An antibody Fv against an XRE-family transcriptional regulator

The starting design was an antibody Fv set against a helical patch and adjoining loops of an XRE-family transcriptional regulator from Nitrobacteraceae. All structures and binding effects here were predicted by computation, not measured in a laboratory.

Target: MVNVAAPIITPAQLRAARAWLGWTQMELSARAGVSKRPIVRYELGRSVPHPETLAALQRALESAGIRFHFVGMMGKGISVL

Starting design: VH: QVQLQQSGTELMRPGASVKISCKAFGYTFTTFLMNWMKQRPGQGLDWIGYIIPSSGRTTNNRKFKGKATLTVDRSSSTAYMELSSLTSEDSAVYYCARDGIRGFYLEYWGQGTLVTVSA VL: DIVLTQSPTYLAVSLGQRATISCRASESVDYEGFKRLHWYQQKPGQPPKLLIYRASNLQSGIPARFSGSGSRTDFTLTINPVETDDVATYYCQQSLNLTSTFGSGTKLEIK

Folding the sequences together gives this model.
Amino acid sequence: MVNVAAPIITPAQLRAARAWLGWTQMELSARAGVSKRPIVRYELGRSVPHPETLAALQRALESAGIRFHFVGMMGKGISVL
Amino acid sequence: QVQLQQSGTELMRPGASVKISCKAFGYTFTTFLMNWMKQRPGQGLDWIGYIIPSSGRTTNNRKFKGKATLTVDRSSSTAYMELSSLTSEDSAVYYCARDGIRGFYLEYWGQGTLVTVSA
Amino acid sequence: DIVLTQSPTYLAVSLGQRATISCRASESVDYEGFKRLHWYQQKPGQPPKLLIYRASNLQSGIPARFSGSGSRTDFTLTINPVETDDVATYYCQQSLNLTSTFGSGTKLEIK
């Protein structure tokens, strides 16, 4: 069972981080090792990916120098290292 | 300092298989894609494909499907390429190269591995 | 597949002069303002070395006499001034959609 106490990146944060790096959704898919469909659907607000998929997306973006900011559980922005 | 160290020269007979290694140093192996290229003597560069070290997934150039198989050993930070059913057309220098994080340019290259296939 | 056409195939330039190498793509390699066209130098017996990434960004350690420009389908590598160390073959590469295609190369020689 996944502990949901940790904040979840938002579609806006995902889109902003990907755009900062110049990655297409396909390129993010490759780097995170997940299929493209969950990314496309999340950015459109159509569905929320499984926690494992969100974690993989976040790890890939953080490994590339993105830092995600939260106030409590609310995503508030990104910065770059 | 980022470095890719490839295995040495291979002298092979037609029909055999050969496995080339590319050991990575100086960075987190699973963060970047590993690409492979072929260059025949006096010729340009052909992209063979890449492997995603974190998942083991690959994308190969259609020209090399069935010819080249890409794998990794994450514990040793080593990428491998196996060439099967060797012919004289496979005689070339083969390079591994790590991409750049922002655009899949080929930032660091191995020194190359010469494969010679002779009768 | 995106075809990259380099010109000229052979280029002879006097020391101290400007060398200009062209790479034309069969379709745009721009995506959301990011140009997926890169330049490499290769000397005999050595692997290629990255010079310019994303059309115009100079790789760390590369002399400022190398520069790149262009967008969409038309890209240029400029070497100014040409020095003896620049005798090499130059390749362009596109990386759109996680696939790579290389130009056929331009050999630079000193007159």

With each chain numbered sequentially, heavy-chain Asp99 formed a salt bridge with target Arg31, and light-chain Arg36 with target Glu27. Heavy-chain Phe104 lay against both target residues. Light-chain Tyr31, Phe34 and Leu98 rested along the target between Gly22 and Ala30. This design was the first template, the running best on which each candidate was built.

Candidate 1 carried heavy-chain D99K and light-chain F34R. The predicted effect was strongly negative, and no reliable binding pose emerged. Lysine probably turned the attraction to target Arg31 into repulsion, although the light-chain edit may also have contributed.

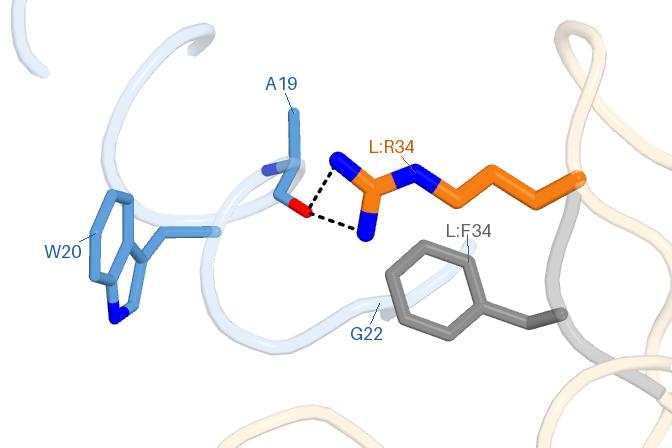
Light-chain F34R near target Ala19, Trp20 and Gly22, with the old side chain gray, the new one orange and the target residues blue. In every panel, a dashed line is a polar contact in that particular model; the text goes by what most predictions agree on, which may be fewer bonds.

Candidate 2 combined heavy-chain Y50F and F104N with light-chain F34T and L98Y. The modelled interaction got weaker. Heavy-chain Asn104 only grazed target Glu27, and light-chain Tyr98 kept target Met26 but lost Glu27 and Ala30, suggesting poorer coverage of that helix.

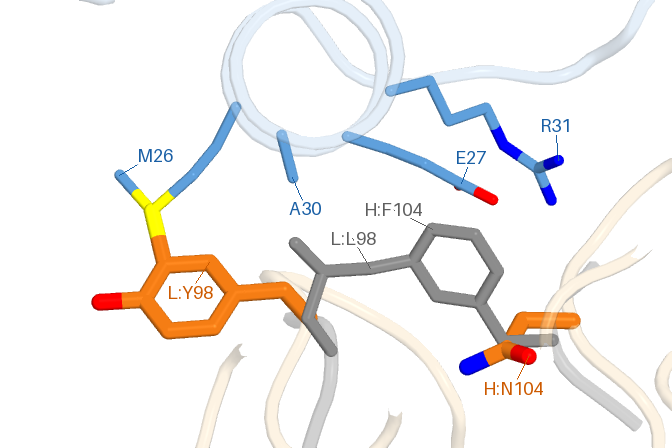
Light-chain L98Y and heavy-chain F104N beside target Met26, Glu27, Ala30 and Arg31.

Candidate 3, heavy-chain T31N alone, had a large positive predicted effect and became the template. Threonine had only brushed target Arg31 and Ser63, whereas asparagine hydrogen-bonded through its backbone to Arg31 and lay against Ser63. Heavy-chain Phe32 also settled onto target Arg31. Some contacts elsewhere were lost, so the gain may reflect a broader reseating of the loops.

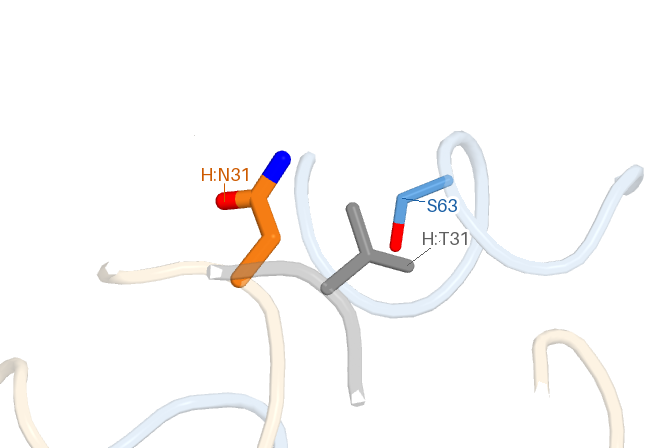
Heavy-chain T31N beside target Ser63.

With heavy-chain S54G and F104M in candidate 4, the modelled interaction became much weaker. Phenylalanine had covered target Trp23, Glu27 and Arg31, while methionine scarcely reached Arg31. A flexible chain was probably a poor substitute for the flat ring.

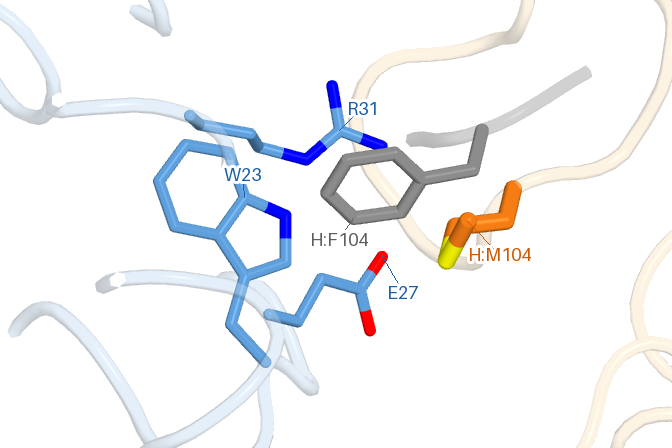
Heavy-chain F104M with target Trp23, Glu27 and Arg31.

Candidate 5 paired heavy-chain R102M with light-chain S95Y. The predicted effect was positive, and both edits entered the template. Methionine kept the backbone hydrogen bond to target Trp23 but gave up Leu21 and Leu81, while tyrosine, like serine, hardly met target Glu27. The benefit may have been indirect, since heavy-chain Leu33 now touched target Arg31 and the light-chain Asn97 backbone bonded to target Glu27.

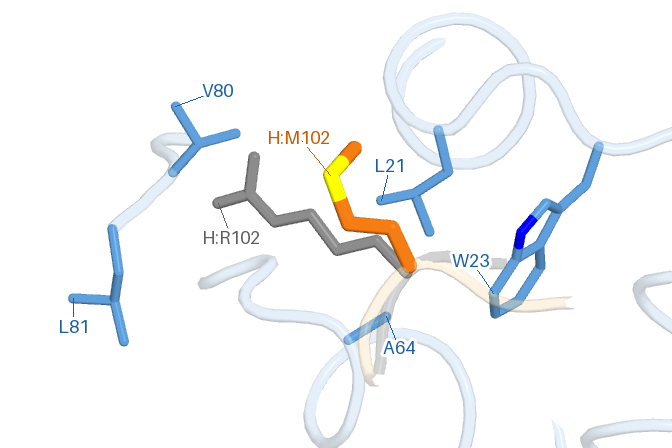
Heavy-chain R102M among target Leu21, Trp23, Ala64, Val80 and Leu81.

Candidate 6 introduced heavy-chain N31F, Y50P and S55V with light-chain Y95F. The predicted effect was neutral, so the template stayed. Heavy-chain Phe31 rested on target Arg59 instead of Ser63 and kept the backbone bond to target Arg31, which evidently did not require asparagine.

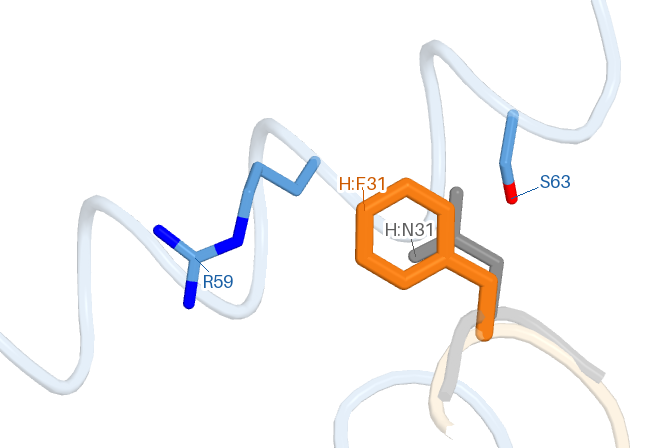
Heavy-chain N31F near target Arg59 and Ser63.

Heavy-chain F104K and light-chain Y31H made the modelled interaction far weaker in candidate 7, which had no dependable pose. The original rings had covered target Gly22 to Thr24, Glu27 and Arg31. Lost packing and a positive charge near target Arg31 were plausible causes.

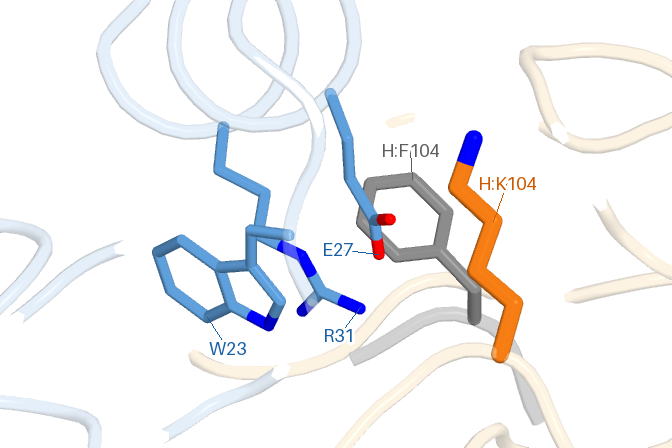
Heavy-chain F104K with target Trp23, Glu27 and Arg31.

Candidate 8 carried heavy-chain D99L and light-chain Y95H, with a strongly negative predicted effect. Leucine touched target Arg31 but could not replace the salt bridge, probably leaving that charge poorly compensated. The histidine, like the tyrosine before it, only skimmed target Glu27.

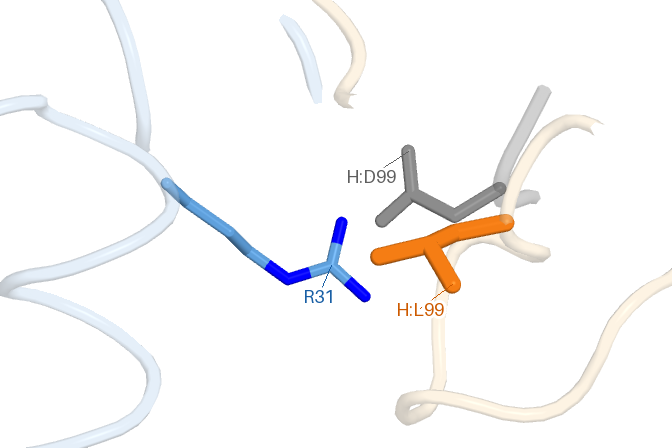
Heavy-chain D99L beside target Arg31.

Candidate 9 joined heavy-chain Y50E and D99E to light-chain F34M and R54N. The modelled interaction weakened greatly. Heavy-chain Glu99 preserved the salt bridge to target Arg31, but the heavy-chain Gly100 backbone lost its bond to that residue. Both edited light-chain positions also let go of target Leu21, so the cost may have been shared.

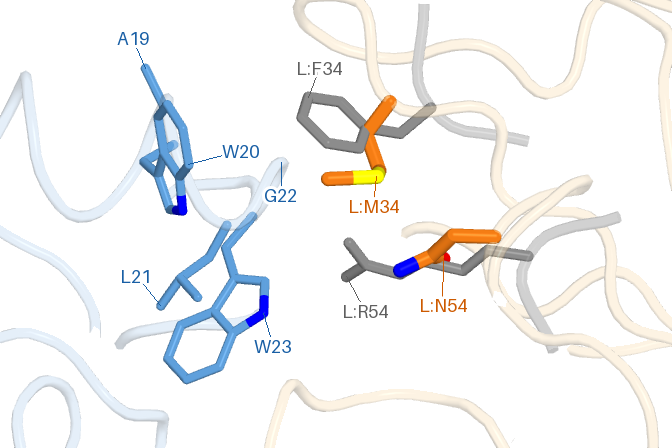
Light-chain F34M and R54N along target Ala19 to Trp23.

For candidate 10, with heavy-chain F32E, D99S and F104W and light-chain L98I, the predicted effect was strongly negative. Target Arg31 gained a salt bridge from heavy-chain Glu32 but lost the one from position 99, along with the ring packing from position 104. Supplying an acid elsewhere apparently did not restore its surroundings.

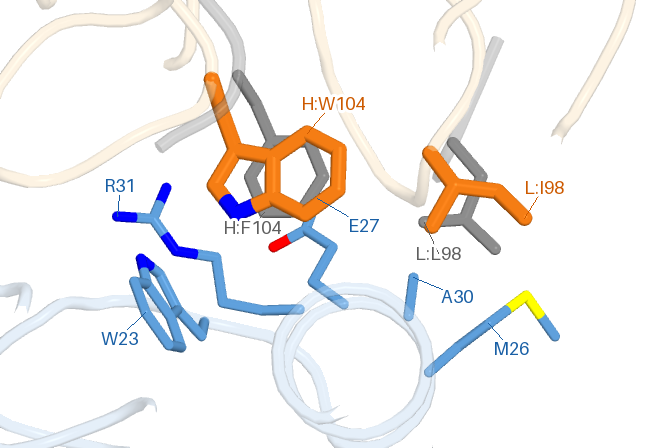
Heavy-chain F104W and light-chain L98I with target Trp23, Met26, Glu27, Ala30 and Arg31.

Candidate 11, heavy-chain I101F, left the modelled interaction essentially unchanged and was not kept. Isoleucine had rested on target Ala64, and the ring spread to Ser63 and Gly65 as well. The contacts did not explain why wider coverage brought no gain.

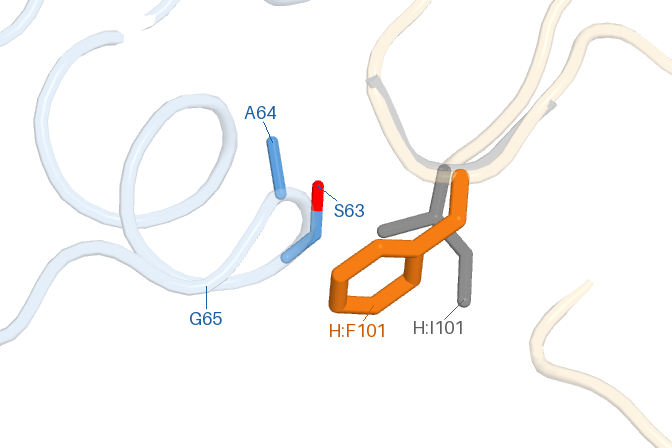
Heavy-chain I101F beside target Ser63, Ala64 and Gly65.

Candidate 12 contained heavy-chain S54N, G100D and M102E with light-chain Y31G. The predicted effect was sharply negative, and the complex could not be placed with confidence. Aspartate may have crowded the spot where the glycine backbone had bonded to target Arg31, while the light-chain edit removed the ring covering target Gly22 to Thr24.

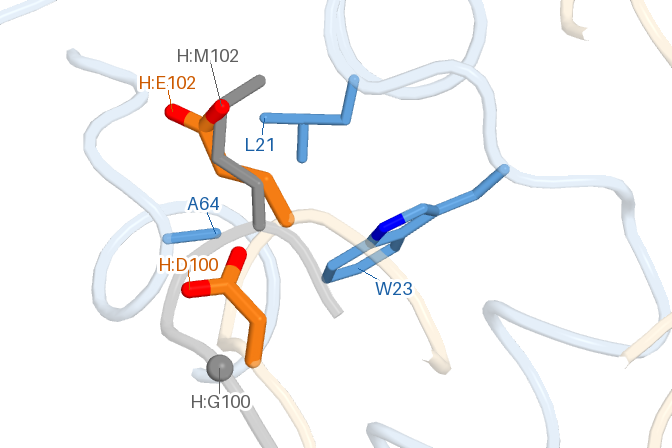
Heavy-chain M102E and G100D near target Leu21, Trp23 and Ala64.

In candidate 13, heavy-chain F32L, S55Y and G103I with light-chain Y31R gave a much weaker modelled interaction. Heavy-chain Tyr55 gained hydrogen bonds to the target backbone, but heavy-chain Leu32 and Leu33 no longer pressed against target Arg31. The new light-chain arginine kept target Thr24 while losing Gly22 and Trp23. The lost packing seemingly outweighed the added polar contacts.

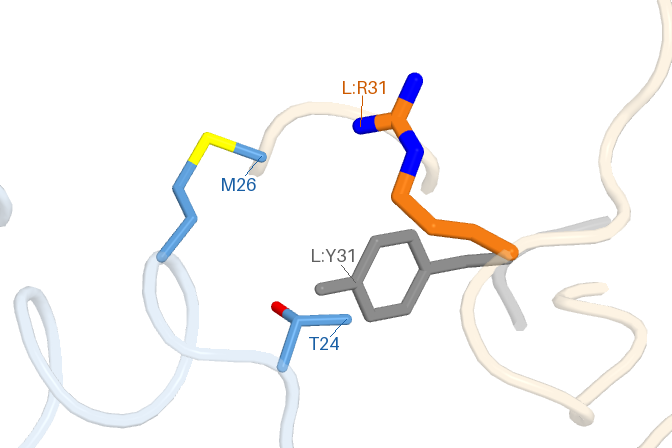
Light-chain Y31R near target Thr24 and Met26, with the old binder laid onto the new pose.

Candidate 14 combined heavy-chain S55T, I101F and M102R with light-chain L96F. The modelled interaction got stronger, and this became the template. Restored heavy-chain Arg102 hydrogen-bonded to the backbone of target Ala64 and Leu81, which a methionine side chain could not do. Heavy-chain Thr55 met target Gly33, and light-chain Phe96 met target Thr24. Heavy-chain I101F had been neutral alone, so the gain presumably involved the other edits, though none was isolated.

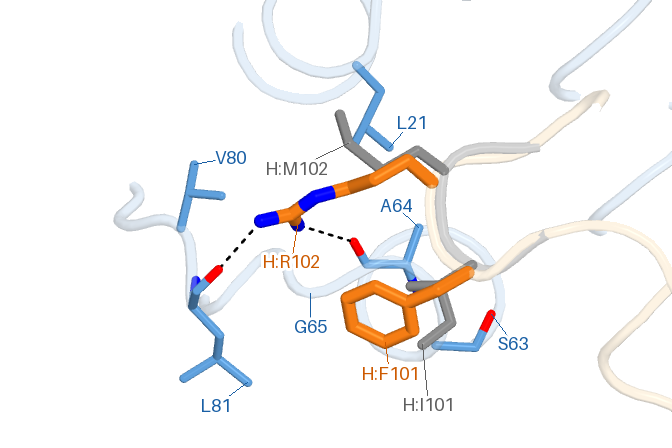
Heavy-chain M102R and I101F with target Leu21, Ser63 to Gly65, Val80 and Leu81.

Candidate 15 carried heavy-chain I52V, G100E and F101G with light-chain F34I, and its predicted effect was strongly negative. Heavy-chain Glu100 found no stable partner, Gly101 left target Ser63 to Gly65 uncovered, and heavy-chain Asn31 and Phe32 lost their hold on target Arg31. Moving the glycine may have reshaped the loop.

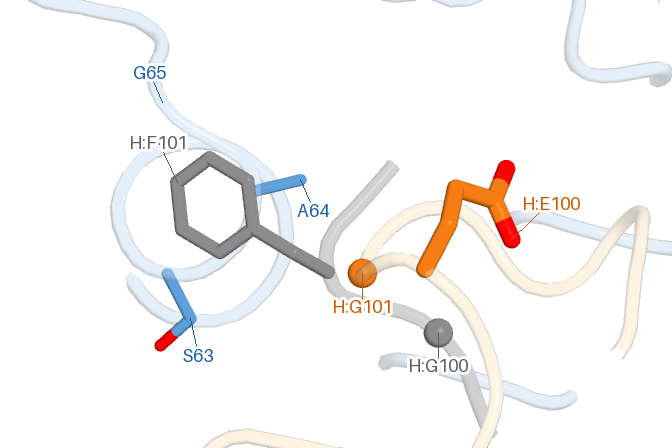
Heavy-chain F101G and G100E near target Ser63, Ala64 and Gly65.

Heavy-chain R102N and F104L with light-chain Y31D and L98W formed candidate 16. The modelled interaction was far weaker, with no trustworthy pose. Every replaced residue had contacted the target, so the causes could not be separated.

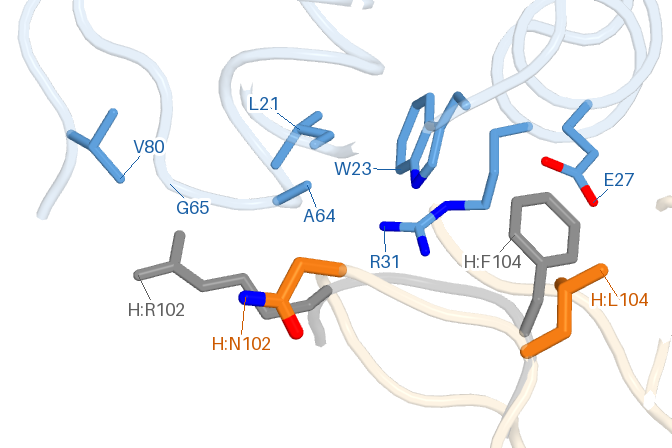
Heavy-chain R102N and F104L laid onto the earlier design's pose, near target Leu21, Trp23, Glu27, Arg31 and Ala64.

Candidate 17 brought together heavy-chain I52V, D99E and F101I and light-chain Y31F. The predicted effect was negative. Heavy-chain Val52 barely reached target Ala30, and heavy-chain Ile101 kept only target Ala64. As in candidate 9, glutamate held the salt bridge to target Arg31 while heavy-chain Gly100 lost its bond, suggesting that the longer acid disturbed the local geometry.

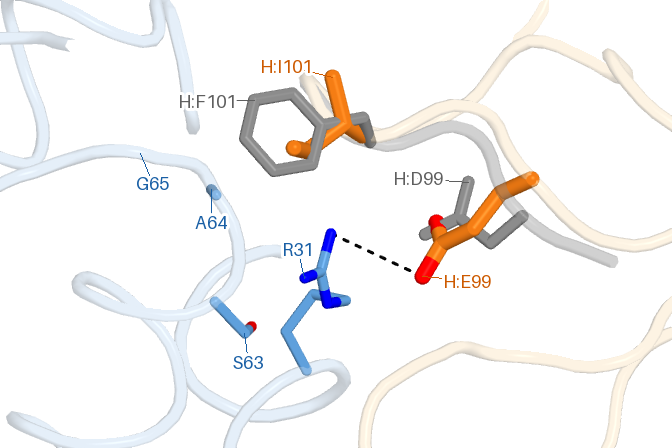
Heavy-chain F101I and D99E with target Arg31 and Ser63 to Gly65.

The best design was candidate 14, with a confidently modelled interface and a much stronger predicted interaction than the start. It retained heavy-chain T31N, S55T and I101F and light-chain S95Y and L96F.

Final design: VH: QVQLQQSGTELMRPGASVKISCKAFGYTFTNFLMNWMKQRPGQGLDWIGYIIPSTGRTTNNRKFKGKATLTVDRSSSTAYMELSSLTSEDSAVYYCARDGFRGFYLEYWGQGTLVTVSA VL: DIVLTQSPTYLAVSLGQRATISCRASESVDYEGFKRLHWYQQKPGQPPKLLIYRASNLQSGIPARFSGSGSRTDFTLTINPVETDDVATYYCQQYFNLTSTFGSGTKLEIK

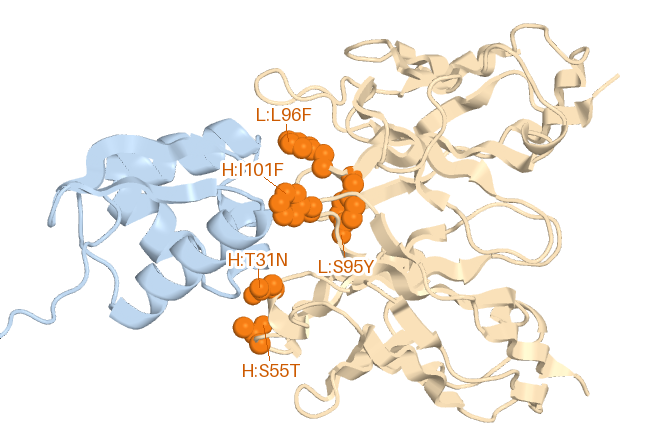
The whole final complex, with the target pale blue, the binder pale orange and side chains that differ from the start as orange spheres.

The predictions favored a binder that surrounded target Arg31 with heavy-chain residues: a short acid at 99, glycine at 100, phenyl rings at 32 and 104, and a backbone hydrogen bond from 31, where asparagine gave the only gain traced to a single edit. On the light chain, the favored designs kept Arg36 paired with target Glu27, aromatic Tyr31 and Phe34 around target Gly22, and Leu98 against the helix bearing target Met26. Heavy-chain positions 55, 101 and 102 and light-chain positions 95 and 96 left more room for variation. The predictions argued against removing, reversing or lengthening the acid at heavy-chain 99, replacing heavy-chain Gly100 or Phe104, and trading aromatic packing for polar contacts, although each of these warnings came from candidates with several edits.